Interviewer: An isoleucine in a glycine-rich loop marks the binding site on our target, a polymer-forming cytoskeletal protein from Vibrio ishigakensis.

The target sequence is: MVEQGNILGDLIVSDRYELLGMCTGNVIVQRNSVLYLYGIVSKSITLEPGSKAFIQGIVGGDIINNGGHYSITGSVLGNIIEPSEIE

The starting 66-residue minibinder is: MRKLKFKEIKLNLKFSDEEEKKKAKKEFDKLAKELENLMKEDKLKSLKVVPEGPNFIHFFYWYEED

In silico complex, binder last:
Amino acid sequence: MVEQGNILGDLIVSDRYELLGMCTGNVIVQRNSVLYLYGIVSKSITLEPGSKAFIQGIVGGDIINNGGHYSITGSVLGNIIEPSEIE
Amino acid sequence: MRKLKFKEIKLNLKFSDEEEKKKAKKEFDKLAKELENLMKEDKLKSLKVVPEGPNFIHFFYWYEED
Repeated sequence: MVEQGNILGDLIVSDRYELLGMCTGNVIVQRNSVLYLYGIVSKSITLEPGSKAFIQGIVGGDIINNGGHYSITGSVLGNIIEPSEIE
Repeated sequence: MRKLKFKEIKLNLKFSDEEEKKKAKKEFDKLAKELENLMKEDKLKSLKVVPEGPNFIHFFYWYEED
């Protein structure tokens, strides 16, 4: 039986996605899109403006927040990078 | 002859400092590489990720082995 929801490479979320398996690459959550992570993202998650991520699984890399929202009940093993406030 | 194998791996996610976080990251990277290799060969048949409170996470997976 082939397990559904496994992704070799990057994932682009355009609307709504529930990831129960593994993404071996990076995830980009597009504008106004929603990710529900129950499984694994091996690398980083990038949140575009208006995006949402509900992280109950594991993110091996960083959360790169470019104007989205996230909720972490699982684990993020890298850093959470927020927009710069140089001004 | 292909055999169906099962593996359970438990990661400690309790970080009190950066050293423990780096250790958890190393263990995760090792597991992630193993799973990726299984996926590339179409040998990963089932994967379940089960949190155990705030400190641990369990990985349960079935895979084919030659």

What are we working from?

Designer: Every structure and outcome here is computed, and none has been confirmed by experiment. Each step mutates the binder and is compared with the parent, the best design so far.

Interviewer: The first step combines Leu13→Thr, Phe15→Gly, Phe28→Leu and Leu47→Met. Binder Leu13 touches target Ser75, Phe15 touches Leu77, and Leu47 touches Gly21, while Phe28, on the helix, spans Ile40, Ser42, Ile58, Gly60 and Leu77. Is affinity expected to increase?

Designer: No, a decrease is expected. Thr13 and Gly15 lose their hold and Leu28 keeps only target Ile40, though Met47 adds Met22. The smaller side chains probably cover too little hydrophobic surface, but no single mutation can be blamed.

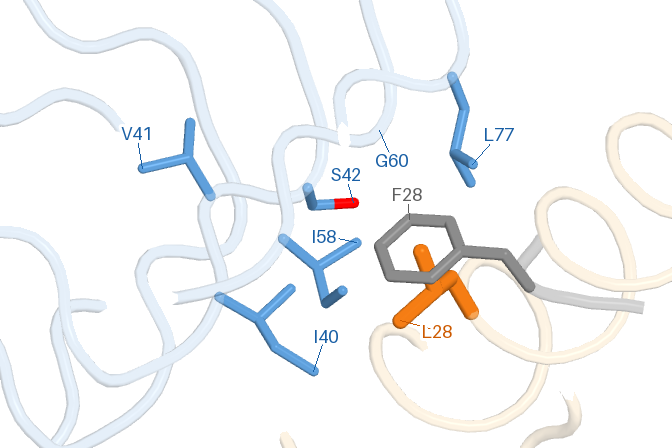
Phe28→Leu near target Ile40, Ile58 and Leu77, with the old side chain gray, the new one orange and target residues blue. The close-ups each come from a single predicted structure, whose polar contacts are dashed; the text follows the consensus of the predictions, so the two can differ.

Interviewer: Take Phe28→Asp, Ser46→Pro, Leu47→Lys and Val49→Ala. On the binder's second strand, Ser46 has no steady partner and Val49 rests against target Gly39 and Ile40. More or less avid binding?

Designer: Far less avid, it seems, and no reliable bound arrangement emerges. Charges replace two hydrophobic contact residues and proline can disrupt a strand, so several causes are plausible.

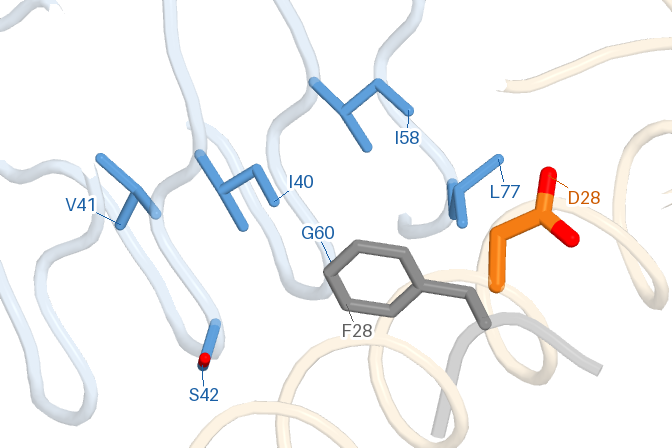
Phe28→Asp, overlaid on the parent's pose, near target Ile40, Ile58 and Leu77.

Interviewer: Lys45→Tyr changes a second-strand residue with no lasting target contact. Would the variant be preferred over the parent?

Designer: No, neither is predicted to bind better. The tyrosine finds no partner either, so its ring presumably has nothing to add.

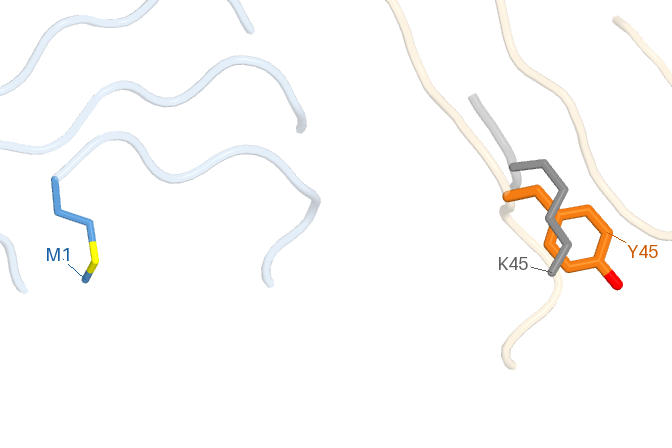
Lys45→Tyr near target Met1.

Interviewer: Leu44→Met alters a loop residue that grazes target Asn6. What's the binding verdict?

Designer: Indifferent, with no real change predicted. Met44 loses that faint contact, which apparently matters little. The starting design remains the parent.

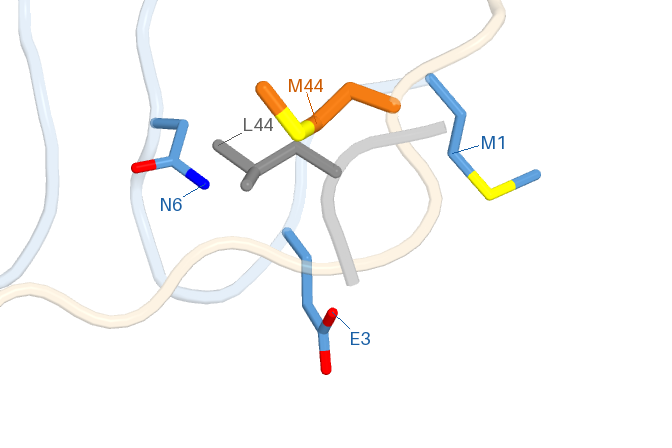
Leu44→Met near target Met1, Glu3 and Asn6.

Interviewer: Now Glu36→Asp, Met39→Arg, Ser46→Asp and Tyr61→Lys. On the helix, Glu36 touches target Thr24, and Met39 lies across Asn6, Ile7, Leu8, Met22 and Thr24. The other two make no stable contact. Describe how this variant binds.

Designer: Much more weakly than the parent, by prediction, with no trustworthy placement on the target. Arginine's charge likely suits that largely nonpolar patch poorly, though the other mutations may contribute.

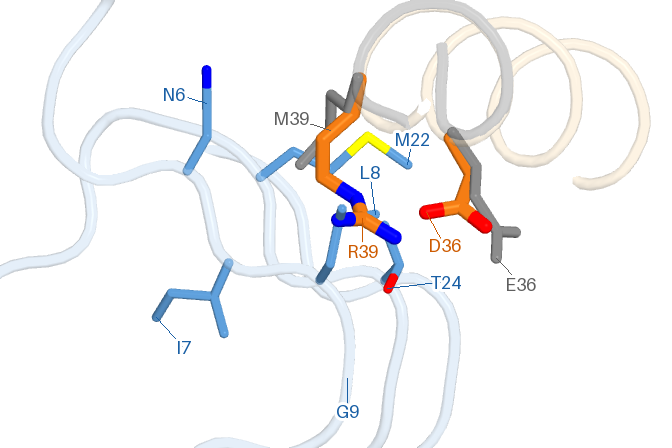
Met39→Arg and Glu36→Asp, overlaid on the parent's pose, near target Leu8, Met22 and Thr24.

Interviewer: Phe15→Tyr adds a hydroxyl to the loop residue resting on target Leu77. Should we expect higher affinity?

Designer: Yes, an increase is expected, and this becomes the parent. The contacts don't explain it. Tyr15 only brushes Leu77, and although binder Leu47 gains target Ile40, binder Leu13 and Lys21 lose contacts, including a hydrogen bond.

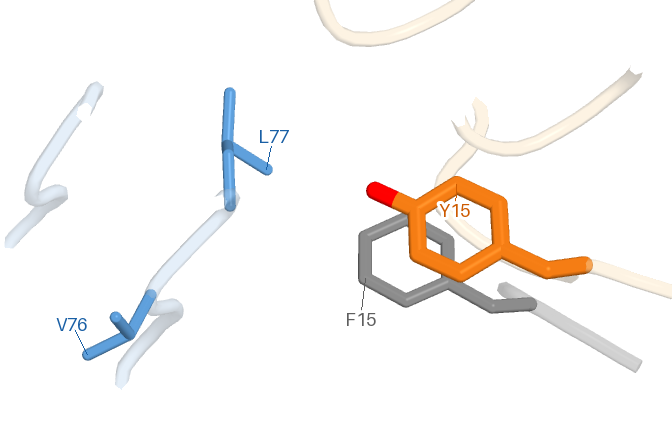
Phe15→Tyr near target Val76 and Leu77.

Interviewer: Consider Lys21→Thr, Leu35→Phe, Met39→Ile and Ile57→Trp. Lys21 skims target Leu77, Gly78 and Asn79, Leu35 touches Met22, Met39 covers its patch around Leu8, and Ile57, on the third strand, meets Ile58. Is binding more or less avid?

Designer: Apparently neither, so the parent stays. Trp57 spreads over target Gly57, Ile58, Gly74 and Ser75, hydrogen-bonding to that serine, and Phe35 adds Ile40. But Ile39 gives up Ile7 and Thr24, and Thr21 has no steady contact. Gains and losses may cancel.

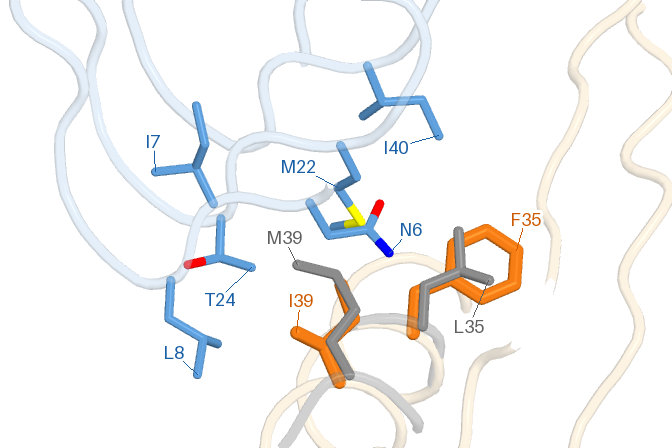
Met39→Ile and Leu35→Phe near target Leu8, Met22 and Ile40.

Interviewer: Pro51→Leu replaces a second-strand proline in faint contact with target Gln56. Would you prefer it to the parent?

Designer: No, the parent is predicted to bind better. Leu51 reaches target Gly74 and binder Lys21 regains a hydrogen bond to Gly78, while binder Leu47 leaves Gly21. That doesn't obviously add up to a loss, so perhaps proline's rigidity helps shape the strand.

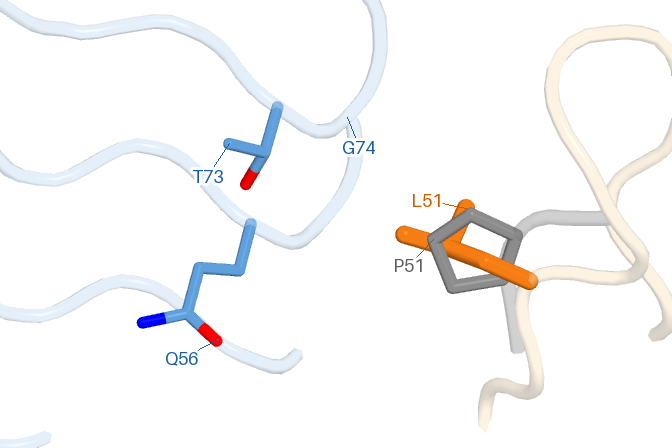
Pro51→Leu near target Gln56, Thr73 and Gly74.

Interviewer: What's the verdict on Glu18→Lys, Ser46→Lys, Asn55→Asp and Phe59→Val? Phe59, on the third strand, sits against target Ile40 and Ile58. Ser46 grazes Gln4, and the others have no steady partner.

Designer: No real change in modelled binding, and nothing carries forward. Val59 hardly reaches the two isoleucines, but binder Val49 picks up Ile58, which may compensate. The three new charged residues make no lasting contact.

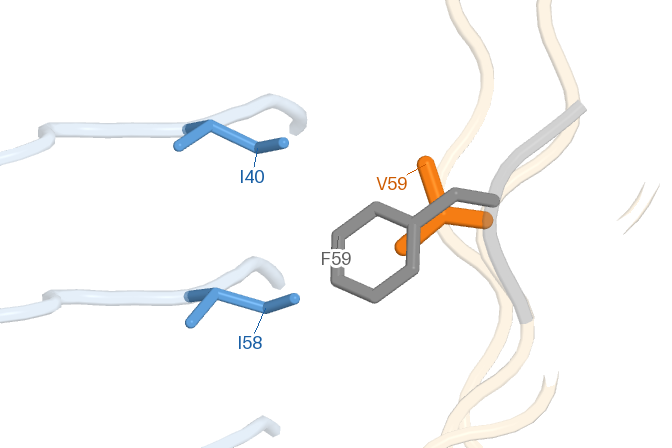
Phe59→Val near target Ile40 and Ile58.

Interviewer: Leu47→Phe enlarges a residue that touches target Gly21 and Ile40 and hydrogen-bonds through its backbone to Gln4. How does it compare with the parent?

Designer: It is predicted to bind far more weakly. Phe47 keeps Gly21 and reaches Met22, but loses Ile40 and the hydrogen bond. Binder Met39 also comes off Met22, and Val49 off Gly39. The ring probably crowds its neighbours.

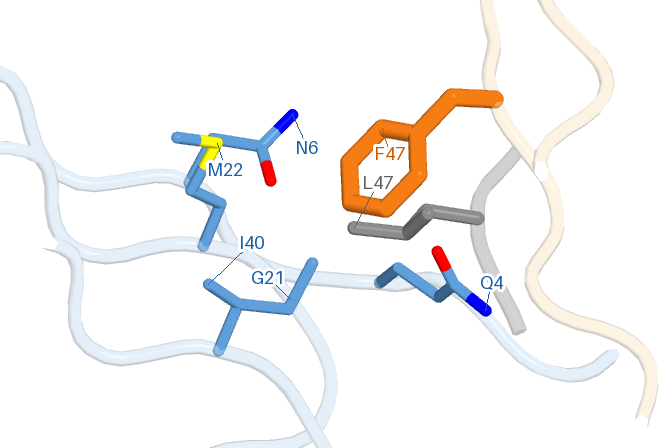
Leu47→Phe near target Gln4, Gly21, Met22 and Ile40.

Interviewer: Next come Lys14→Arg, Lys21→Arg, Leu31→Val and Ile57→Tyr. Lys14 and Leu31 have no steady target contact, Lys21 skims the region around Leu77, and Ile57 meets Ile58. Is an increase in affinity expected?

Designer: Yes, and all four enter the new parent. Tyr57 lies against target Ile58 and Ser75, hydrogen-bonding to the serine's backbone and side chain. Arg21 rests on Leu77 and bonds to its backbone, while binder Leu13 now touches all three. Pairing nonpolar contact with hydrogen bonds plausibly helps, despite some losses at binder Met39 and Leu47, but no mutation is isolated.

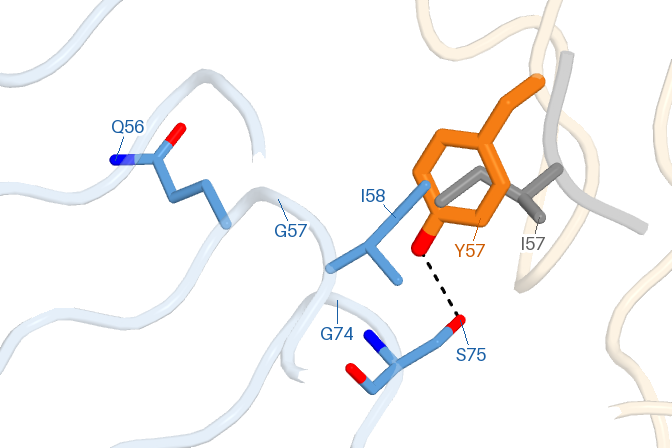
Ile57→Tyr near target Ile58, Gly74 and Ser75.

Interviewer: After Asp17→Ser, in a loop position that doesn't engage the target, is binding more or less avid?

Designer: It looks unchanged in the model. Ser17 makes no contact either, and the lost charge seems unimportant.

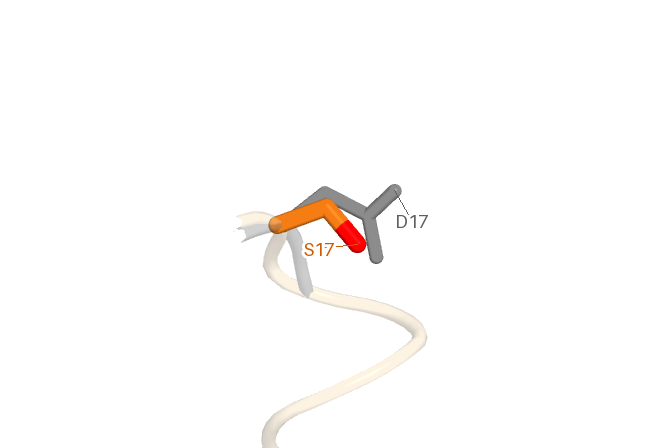
Asp17→Ser, with no target residue close enough to draw.

Interviewer: Leu13→Ile swaps isomers at the loop residue touching target Ile58, Ser75 and Leu77. Would that be preferred?

Designer: No, the parent is predicted to bind far better. Ile13 keeps all three partners, but binder Asn55 loses a hydrogen bond to target Ser75. Branching closer to the backbone may disturb the local fit, though the contacts hardly explain so large a drop.

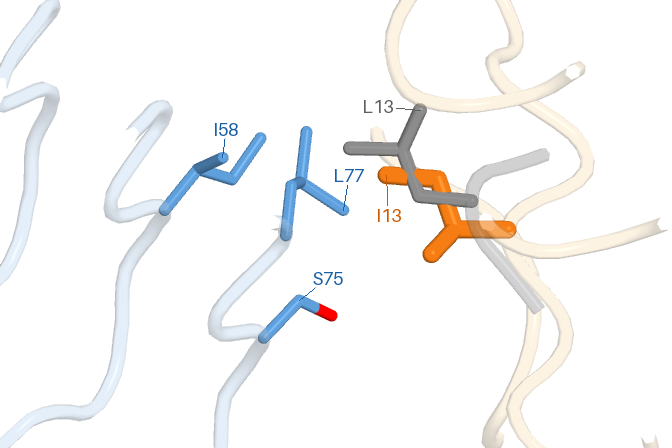
Leu13→Ile near target Ile58, Ser75 and Leu77.

Interviewer: Take Ala24→Val, Glu36→Arg, Leu44→Lys and Tyr57→Phe. Ala24 brushes target Leu77, Glu36 touches Thr24, Leu44 grazes Asn6, and Tyr57 bonds to Ser75 beside Ile58. Your verdict?

Designer: Strongly unfavorable, with much weaker binding predicted. Val24 and Arg36 keep their partners, and Lys44 has none. Phe57 touches target Gly57 and Ile58 but, lacking a hydroxyl, loses the bonds to Ser75, and binder Phe59 slips off Ile58. The missing hydroxyl is a likely, unproven cause.

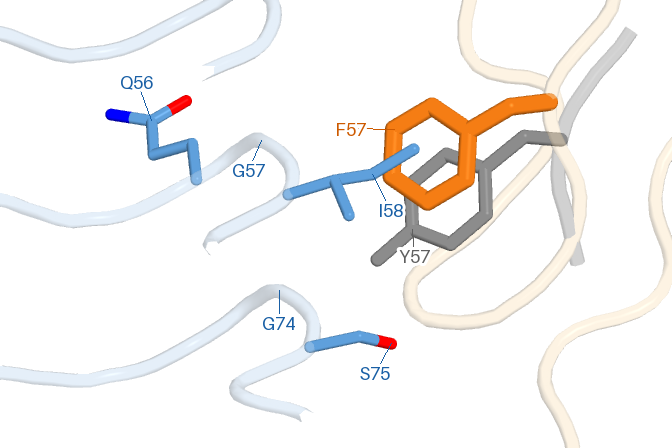
Tyr57→Phe near target Gly57, Ile58 and Ser75.

Interviewer: Glu27→Arg, Ser46→Lys, Pro54→Lys and Phe56→Val all change residues without steady target contacts. Describe the variant's binding.

Designer: It is predicted to bind more tightly and becomes the parent. None of the new residues engages the target, so contacts offer no explanation. Extra positive charge might suit this acidic target, or the binder's fold might benefit. Ser46→Lys also appeared in an earlier combination that made no difference.

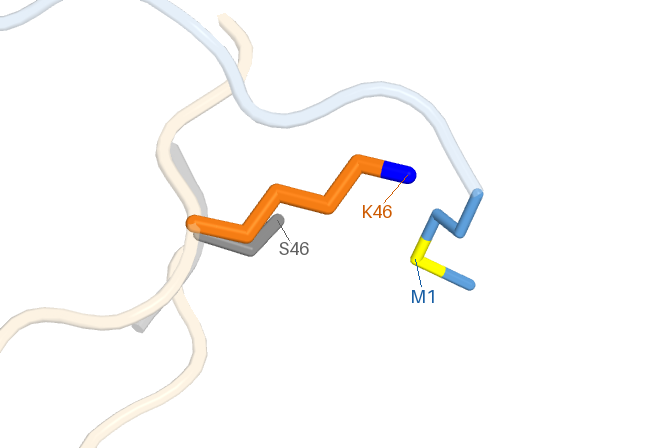
Ser46→Lys near target Met1.

Interviewer: Is Glu41→Leu, at a helix position with no target partner, expected to raise affinity?

Designer: No change is expected. Leu41 also stays clear of the target, so its hydrophobicity presumably goes unused.

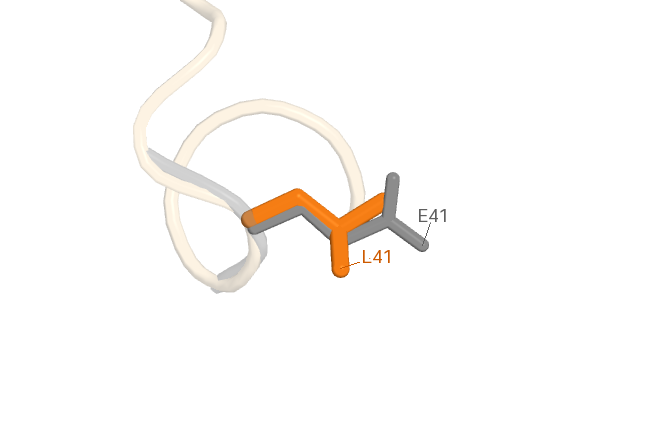
Glu41→Leu, with no target residue close enough to draw.

Interviewer: Now Leu13→Gln, Tyr15→Leu, Ala32→Phe and Lys40→Trp. Leu13 touches target Ile58, Ser75 and Leu77. In this parent, Tyr15 rests on Leu77 and hydrogen-bonds to Val76's backbone. Ala32 skims Met22 and Ser42, and Lys40 meets Leu8. More or less avid?

Designer: Much less avid, it seems. Trp40 keeps target Leu8, and Phe32 reaches Met22, Ile40 and Ile58, but binder Phe28 loses Ile40 and Ser42, suggesting the rings compete. Gln13 and Leu15 both disengage, and binder Arg21 loses its hydrogen bond.

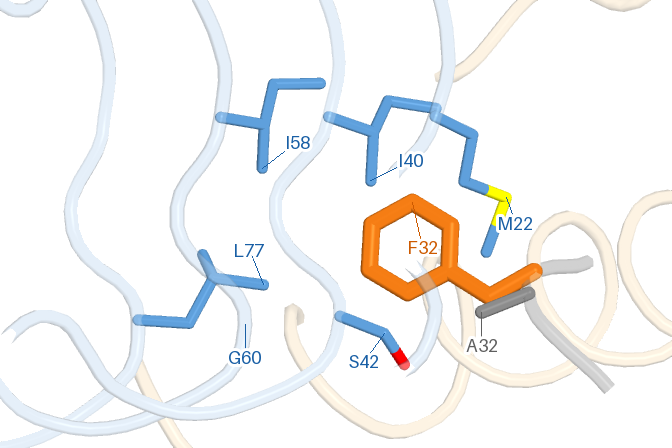
Ala32→Phe near target Met22, Ile40 and Ile58.

Interviewer: Lys5→Arg is on the first strand, away from the target. Would it be preferred over the parent?

Designer: No, predicted binding is about equal. Arg5 keeps the charge and makes no contact, so there is little reason for a difference.

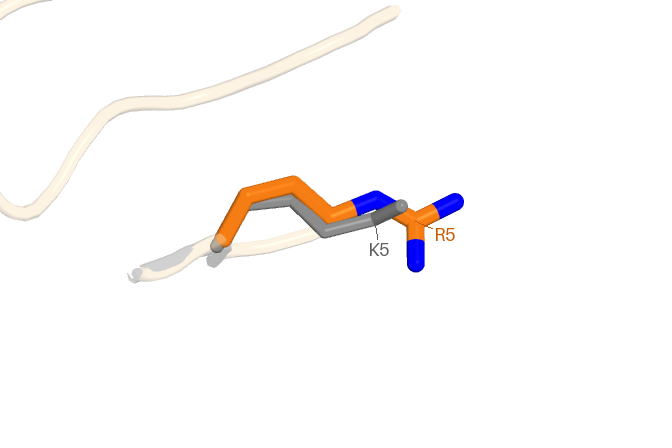
Lys5→Arg, with no target residue close enough to draw.

Interviewer: What about Tyr15→Lys, Lys25→Leu, Leu44→Phe and Leu47→Ile? Tyr15 and Lys25 both touch target Leu77, bonding to the backbones of Val76 and Gly60 respectively. Leu44 grazes Asn6, and Leu47 lightly touches Asn6, Gly21, Met22 and Ile40.

Designer: Unfavorable, with far weaker binding predicted. Phe44 settles on target Asn6 and Ile47 on Gly21, but Lys15 disengages, Leu25 loses the bond to Gly60, and binder Arg21 leaves Leu77. The losses around Leu77 probably outweigh the gains.

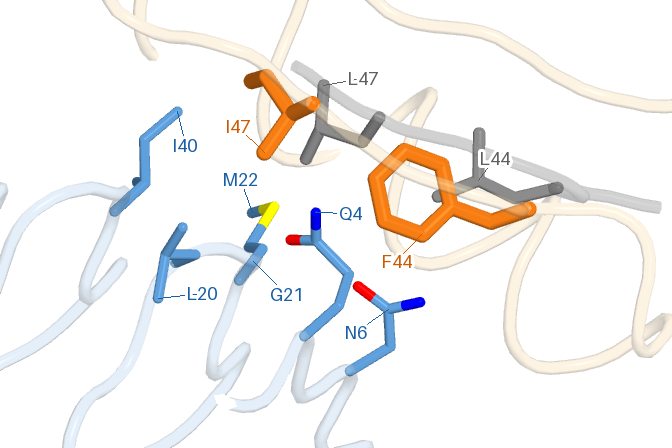
Leu47→Ile and Leu44→Phe near target Asn6, Gly21 and Met22.

Interviewer: Which design comes out best overall?

Designer: The one carrying Phe15→Tyr, then Lys14→Arg, Lys21→Arg, Leu31→Val and Ile57→Tyr, then Glu27→Arg, Ser46→Lys, Pro54→Lys and Phe56→Val. It is predicted to bind far better than the start, with a confidently modelled interface.

Its sequence is: MRKLKFKEIKLNLRYSDEEERKKAKKRFDKVAKELENLMKEDKLKKLKVVPEGKNVYHFFYWYEED

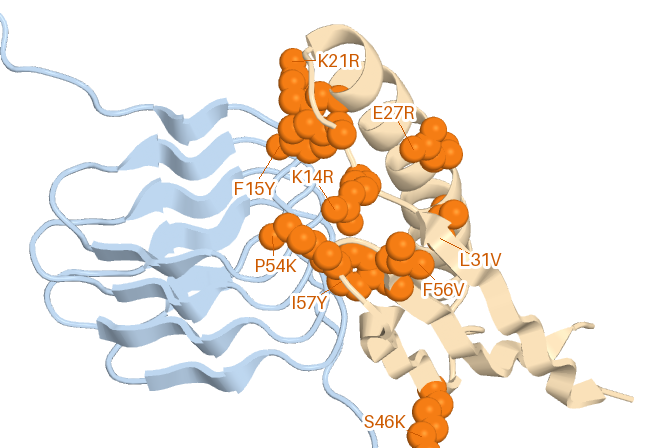
The final complex, with the target pale blue, the binder pale orange and side chains that differ from the start as orange spheres.

Interviewer: So what does this target want from a binder?

Designer: The predictions favor hydrophobic cover of target Ile40, Ile58 and Leu77, edged with hydrogen bonds. The binder's Phe28 ring spans all three, supported by Leu13, Val49 and Phe59, though position 59 tolerated valine in one combination. Nonpolar Leu35 and Met39 cover the patch around target Met22 and Leu8.

At the edge, they favor side chains that both pack and donate hydrogen bonds: binder Tyr57 to target Ser75, Tyr15 to Val76, Arg21 to Leu77 and Lys25 to Gly60. Binder Asn55 adds bonds to Gly74 and Ser75.

The clearest things to avoid, each tested alone, are isoleucine at binder position 13, phenylalanine at 47 and leucine at 51. The combined steps also argue against charge at 28 or 39, a second ring at 32, and removing the hydrogen-bonding groups along that edge.